Scientist: The target is octanoyltransferase: MQHTSRDHLSYNFKTTAPHPPVEWKISDGLVEYPEALRYMQKRVENIYAKIAHEQVWLLEHPSLYTAGTSANKNDLLIPHVFPVYEAGRGGEFTYHGPGQRIAYIMLDLKRRKQDIRAFISALEQWIIQTLAQFNIKGERREDRIGVWVVRPDRPSIISGIPAEDKIAAIGIRVRKWISFHGISINVDTDLTHYSGIVPCGITNHGVTSLLDLGLPITIHDVDNALKKAFEQIFGPTIDVS

The starting minibinder is: SEREELRRRMDEALERLIEAFANSGDLSIEDRFRLRRIVNRASVWYYIAFLAAEEGLSDETIQRYADEFFRIVAEAR

Backbone model:
């Protein structure tokens, strides 16, 4: 067996011994990407130095694109509309902007599991359990990191294969076993901005949001659902400013 | 270093694979879809190997992830 499916990995990602709760930080308004990156890098250093606690940071960005490690420059169709950042994460181009909830995740994996694939699987499960609170069945795929929703209401490009839309993205970094970056969930995101980035060639995958699925779910509703599901998988949180 | 050389080899292979897909306009729709899935699968293992190398996992673990990446890239030939 040359590789193991992420579907078979354990979801439990709690600490193996008592540790302080994970800080739950929510920023109002739009946070600039370079400022968020500097904040995360400093927090990672401080967690490593044992002078700061683990933290989940909920925010929104102004409209921007990020380029992952497998991004093809031809996939950026409209290069001057929004700022473009190289993220150092896996994957291709993606969009961030108002209506998309970002959760940046600074966890010490030495306290939990030093297993990158298990961590990604736990992040997928976190999103799946968040969506399940709204009766949305999110699914993972072996050939694509992220969380997907089957769309039987949409025409399929490939006969016999149902259309699937991405509702949440996952992109992490790890430094000295401290994670950073995280996940994004489309709540009421302006999905037309994804048209500035298009994979070259054929795909049976679009993007969707809770609003696009016909659900009047607010970012505040999603924050509460994220916290509940996070605690079930990763352990207790404490609200901070 | 050996890790830097491995990274270079993986970067070159991924770039060539992505270029092959970008230039696949003459292939049948089925063959283009097959090649797209190979790009996707390789990209996942590239990312996992990248994270493992950044975190300083053992050379054996990094090489195992890179071997999966190269095996998938070879499917495109």
């Amino acid at each position: 067996m040359q590789h193991t499916s992420r579907d078979h990995l354990s979801y439990n990602f709690k600490t193996t011994a008592p540790h302080p709760p994970v800080e739950w930080k929510i920023s109002d308004g739009l946070v600039e990407y370079p400022e968020a990156l500097r904040y995360m890098q400093k927090r990672v250093e401080n967690i490593y130095a044992k002078i700061a606690h683990e933290q989940v940071w909920l925010l929104e960005h102004p409209s921007l694109y990020t380029a992952g490690t497998s991004a093809n420059k031809n996939d950026l169709l409209i290069p001057h509309v929004f700022p473009v950042y190289e993220a150092g994460r896996g994957g291709e181009f993606t969009y961030h902007g108002p209506g998309q909830r970002i959760a940046y995740i600074m966890l010490d994996l030495k306290r939990r599991k030093q297993d990158i694939r298990a961590f990604i699987s736990a992040l997928e499960q976190w999103i799946i359990q968040t969506l399940a609170q709204f009766n949305i069945k999110g699914e993972r795929r072996e050939d694509r990191i992220g969380v997907w929703v089957v769309r039987p209401d949409r025409p399929s490009i490939i006969s016999g294969i149902p259309a699937e839309d991405k509702i949440a993205a996952i992109g992490i970094r790890v430094r000295k076993w401290i994670s950073f970056h995280g996940i994004s969930i489309n709540v009421d995101t302006d999905l037309t901005h994804y048209s500035g980035i298009v994979p070259c060639g054929i795909t049976n995958h679009g993007v969707t949001s809770l609003l696009d699925l016909g659900l009047p779910i607010t970012i505040h509703d999603v924050d509460n659902a994220l916290k509940k599901a996070f605690e079930q998988i990763f352990g207790p949180t404490i609200d901070v400013s | 270093s050996e890790r830097e050389e491995l990274r270079r080899r993986m970067d070159e292979a991924l770039e060539r694979l992505i270029e092959a897909f970008a230039n696949s306009g003459d292939l049948s729709i089925e063959d283009r879809f097959r090649l797209r899935r190979i790009v996707n699968r390789a990209s996942v293992w590239y990312y996992i190997a990248f994270l493992a190398a950044e975190e300083g996992l053992s050379d054996e673990t990094i090489q195992r992830y890179a071997d999966e990446f190269f095996r998938i890239v070879a499917e495109a030939r």

Colleague: All structures and binding outcomes here are computed predictions, not assay measurements.

Scientist: Should the binder mutations Phe33→Tyr and Trp45→Ser go into affinity maturation?

Colleague: They're optional; predicted binding is about unchanged, so the starting design remains the current lead. On helix 2, Tyr33 keeps target Ile158 and trades Ile202 for Ile161. Ser45 gives up tryptophan's packing against target His3 and Arg117, which suggests that packing is dispensable here.

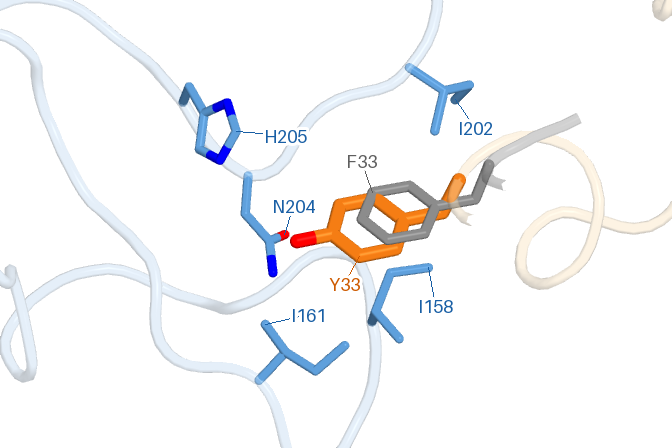
Phe33→Tyr near target Ile158, Ile161 and Ile202, with the old side chain gray, the new one orange and target residues blue. Dashes in these pictures mark polar contacts in a single prediction; some don't hold up in repeat predictions, and the text doesn't count them.

Scientist: So if I introduce Ile48→Asn and Arg71→Tyr, does binding go down?

Colleague: Yes, predicted binding drops sharply, and the variant can't be placed reliably. In the current lead, Ile48 rests against target Arg117, while binder Arg71, on helix 3, makes no lasting contact. Losing hydrophobic bulk at 48 is a plausible cause, but the mutations aren't separated.

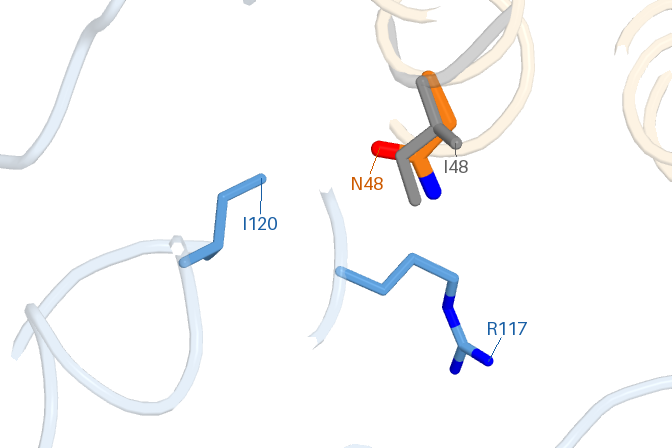
Ile48→Asn, laid onto the earlier design's pose, beside target Arg117 and Ile120.

Scientist: Is Arg36→Val with Tyr47→Val an improvement or a regression?

Colleague: A large predicted regression, with no dependable bound structure. In the current lead, Arg36 forms a salt bridge with target Glu92, while Tyr47 lies against target Gly90 and Ile145 and hydrogen-bonds to the backbone of Ile172. Valine offers neither charge nor hydroxyl, so either loss could matter.

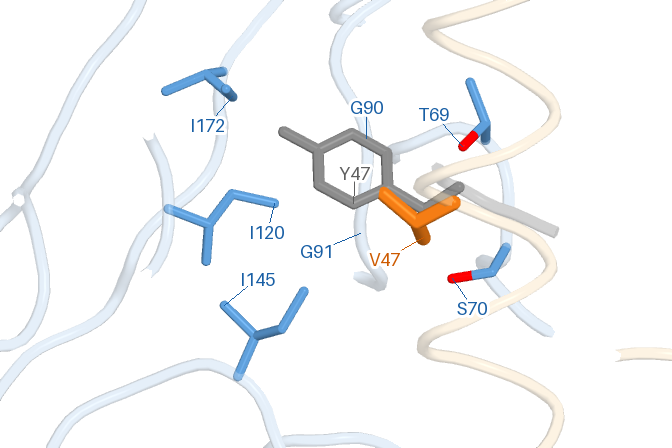
Tyr47→Val among target Gly90, Ile145 and Ile172.

Scientist: Is binding preserved with Ile29→Pro and Trp45→Tyr?

Colleague: No, it's predicted to be reduced. Ile29 originally touches target Ile202, and Trp45 meets target His3 and Arg117; their replacements' contacts are uncertain. Proline lacks a backbone amide hydrogen and might disturb helix 2, though this pair can't establish that.

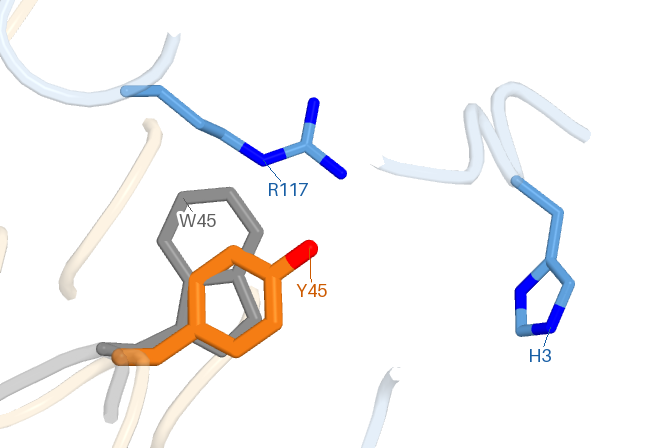
Trp45→Tyr beside target His3 and Arg117.

Scientist: Claim: the variant with Ile29→Glu and Glu55→Leu binds about as well as the current lead. True or false?

Colleague: True in the predictions, so neither is kept. Glu29 still touches target Ile202. Glu55, late in helix 2, hydrogen-bonds to the backbone of target Lys176 and Trp177; leucine loses those bonds but nestles against target Ile116, Val174 and Trp177. Hydrophobic contact may make up the difference.

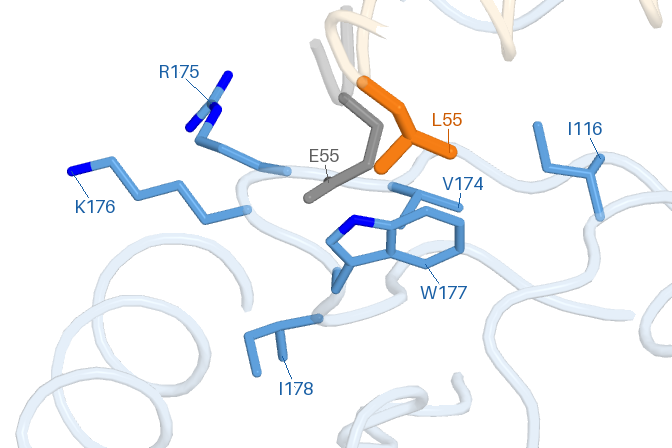
Glu55→Leu near target Ile116, Val174, Lys176 and Trp177.

Scientist: Should Phe33→Val and Ile48→Glu go into affinity maturation?

Colleague: No; together they're predicted to undermine binding badly, leaving the binder's placement unresolved. Valine may not reach target Ile158 and Ile202 as Phe33 does. Glutamate might look like a partner for target Arg117, which Ile48 touches, but partly burying a charge can be costly. Either mutation could be responsible.

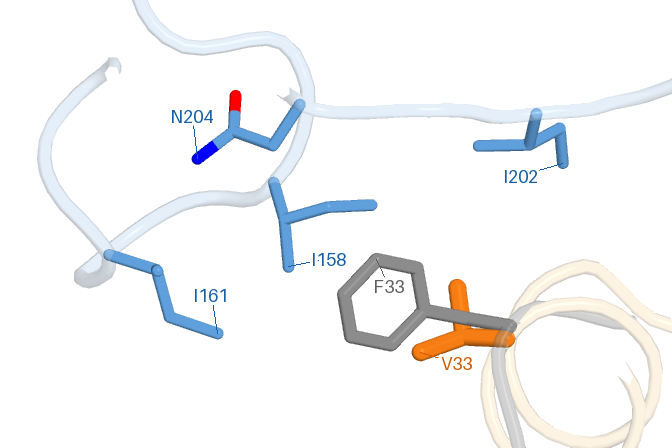
Phe33→Val, laid onto the earlier design's pose, near target Ile158 and Ile202.

Scientist: If I introduce Leu14→His alone, does binding go down?

Colleague: No, predicted binding holds steady, and the current lead stays. Both side chains touch target Ser70 from helix 1, so this contact appears to tolerate a more polar residue.

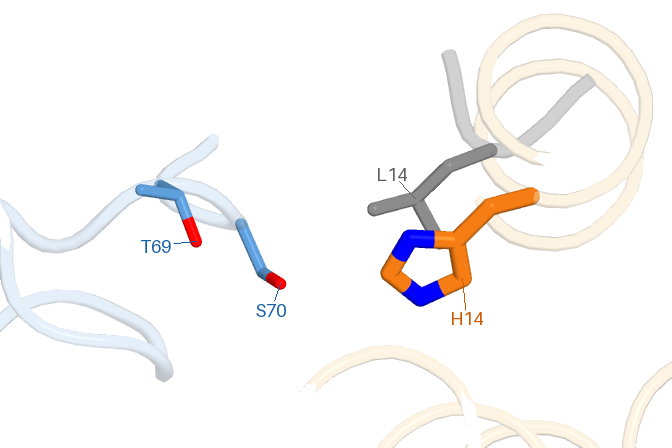
Leu14→His beside target Thr69 and Ser70.

Scientist: Is Ile48→Tyr an improvement or a regression?

Colleague: A predicted improvement, and it becomes the current lead. Tyr48 keeps the contact with target Arg117, reaches Ile120 and hydrogen-bonds to Arg6. Tyrosine seems to suit these helical target residues because its ring extends the packing while its hydroxyl can meet a polar partner.

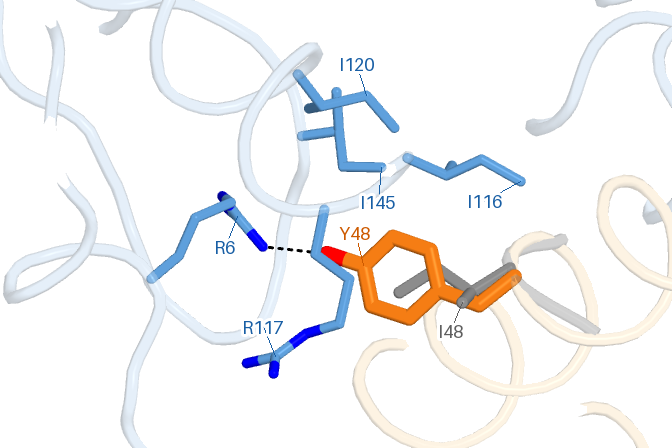
Ile48→Tyr among target Arg6, Arg117 and Ile120.

Scientist: With Tyr48 in place, is binding preserved after Trp45→Leu and Tyr47→Leu?

Colleague: No, computed binding is reduced, and the bound arrangement is unclear. The rings that met target Arg117, from 45, and target Gly90 and Ile145, from 47, are gone. Leucine also can't reproduce Tyr47's hydrogen bond to target Ile172. Since serine is tolerated at 45 in an earlier pair, I suspect position 47.

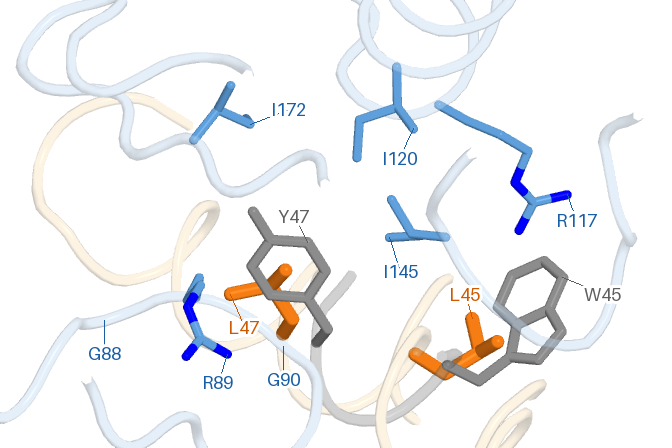
Tyr47→Leu and Trp45→Leu near target Gly90, Arg117, Ile145 and Ile172.

Scientist: Claim: Phe33→Trp with Trp45→Asp leaves binding about equal. True or false?

Colleague: False; the variant is predicted to bind worse. Trp33 keeps target Ile158 and adds Asn204 and His205, while Asp45 loses target Arg117 and only grazes His3. Aspartate's poor helix-forming tendency or the extra bulk at 33 might contribute; the contacts don't settle it.

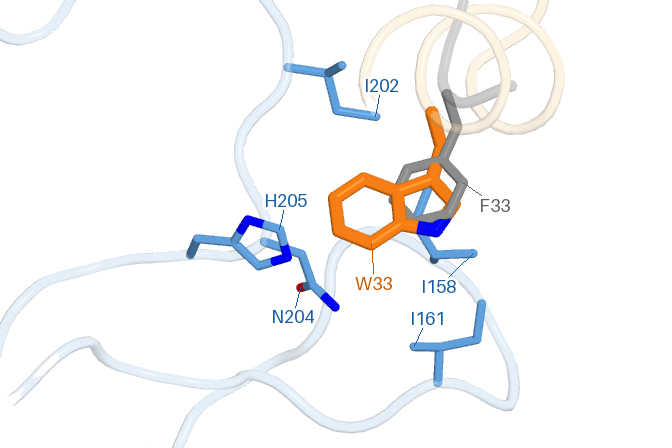
Phe33→Trp beside target Ile158, Asn204 and His205.

Scientist: Should Leu57→Ala and Arg64→Ser go into affinity maturation?

Colleague: Yes; they boost predicted binding, and both join the current lead. In a binder loop, Ala57 only brushes target Trp177, where leucine sat against it. On helix 3, Arg64 had no stable contact, whereas Ser64 touches target Met1 and hydrogen-bonds through its backbone to His3. Binder Tyr65 now meets that histidine too. Smaller side chains may let helix 3 settle closer, but neither mutation earns the credit alone.

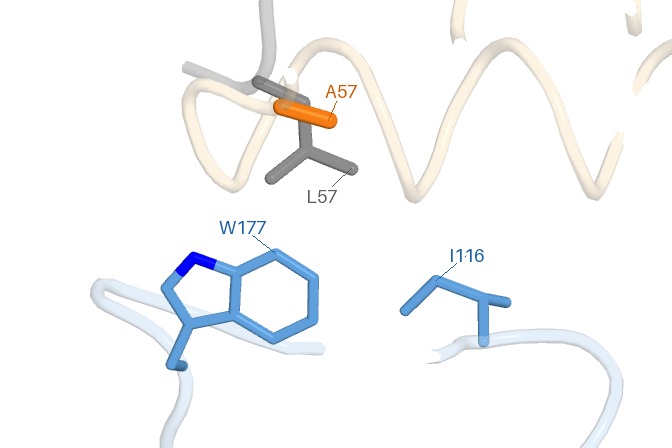
Leu57→Ala near target Ile116 and Trp177.

Scientist: So if I add Arg36→Lys and Glu55→Ala, does binding go down?

Colleague: No, predicted binding rises greatly, making this the current lead. Lys36 trades the salt bridge to target Glu92 for contact with Cys200. Glu55 already bonded to the target's backbone, but Ala55 pairs backbone to backbone with target Val174, Lys176 and Trp177. Binder Glu54 gains packing against target Arg173 and Val174, and Ala57 against target Trp177. A methyl side chain plausibly lets the helix end approach this strand and loop.

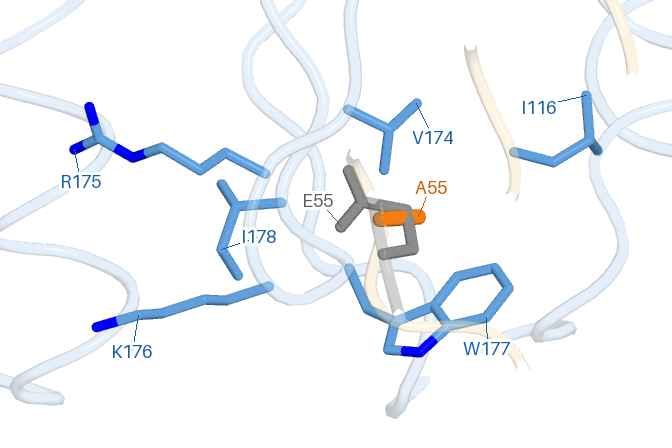
Glu55→Ala beside target Val174, Lys176 and Trp177.

Scientist: Is Ala55→Phe an improvement or a regression?

Colleague: A large predicted regression. Phe55 reaches target Leu109 and Ile116 and retains a hydrogen bond to Trp177, but the backbone pairing disappears, as does binder Ala57's contact with that tryptophan. The added hydrophobic surface apparently can't replace the close fit.

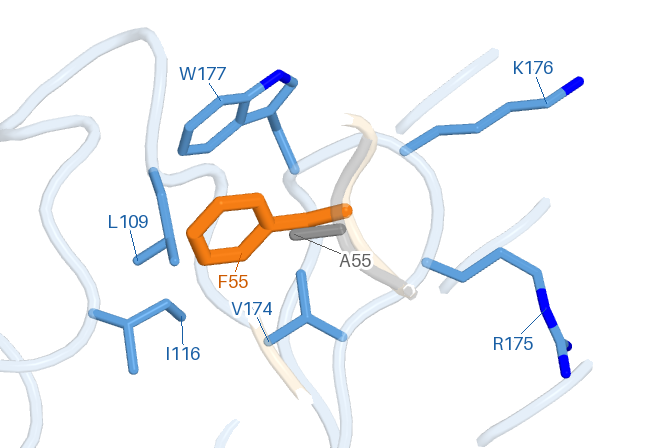
Ala55→Phe among target Leu109, Ile116, Val174 and Trp177.

Scientist: Is binding preserved with Ala55→Tyr and Tyr65→Asn?

Colleague: No, it's predicted to fall steeply. Tyr55 touches target Ile116, Val174 and Trp177 without the backbone pairing. Asn65 loses tyrosine's contacts with target His3 and Arg117, and binder Ser64 loses its hydrogen bond. This fits a size limit at 55, though the helix 3 losses may also count.

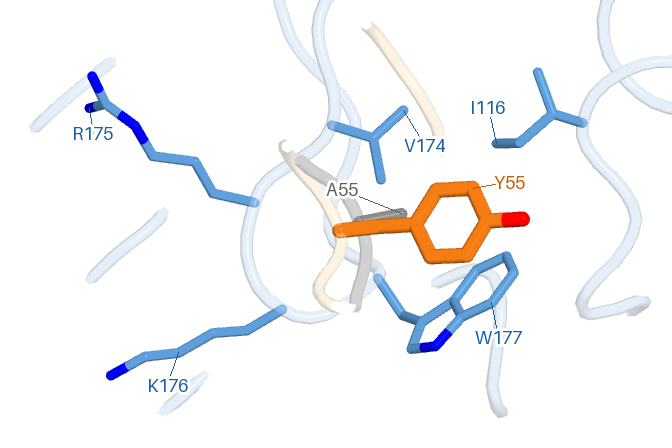
Ala55→Tyr near target Ile116, Val174 and Trp177.

Scientist: Claim: the variant with Ile29→Val and Lys36→Arg binds about as well as the current lead. True or false?

Colleague: True, as modelled, so the current lead stands. Position 29 shifts from target Ile157 to Ile202, and Arg36 leaves target Cys200 to restore the salt bridge with Glu92. That points to Ala55 as the main source of the gain it shared with Lys36, although the accompanying mutation at 29 leaves some doubt.

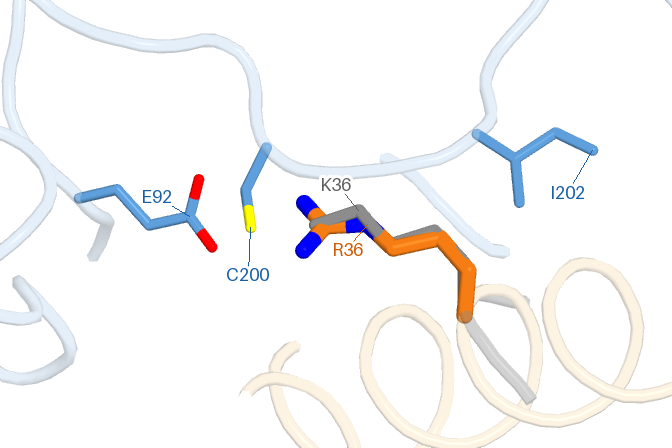
Lys36→Arg near target Glu92, Cys200 and Ile202.

Scientist: Which design comes out best overall?

Colleague: The one carrying Arg36→Lys, Ile48→Tyr, Glu55→Ala, Leu57→Ala and Arg64→Ser. It has a confidently modelled interface and is predicted to bind far better than the start.

Its sequence is: SEREELRRRMDEALERLIEAFANSGDLSIEDRFRLKRIVNRASVWYYYAFLAAEAGASDETIQSYADEFFRIVAEAR

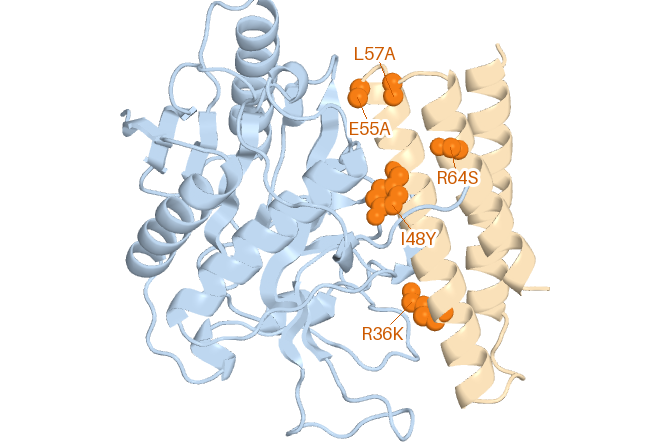
The whole final complex, with the target pale blue, the binder pale orange and side chains that differ from the start as orange spheres.

Scientist: What does this target want from a binder?

Colleague: The predictions favor an interface carried by helix 2, with tyrosines that both pack and hydrogen-bond: Tyr47 at target Ile145 and Ile172, and Tyr48 at target Arg6, Arg117 and Ile120. They favor alanine at 55, whose backbone can pair with the target between Val174 and Trp177. Small residues at 57 and 64 are favored together, with binder Tyr65 against target His3 and Arg117.

Binder positions 14, 29 and 36 accept some substitutions, while 33 and 45 give mixed results. The predictions argue against aromatic bulk at 55. Less certainly, because the evidence comes from paired mutations, they also disfavor valine or leucine at 47, asparagine or glutamate at 48, and proline at 29.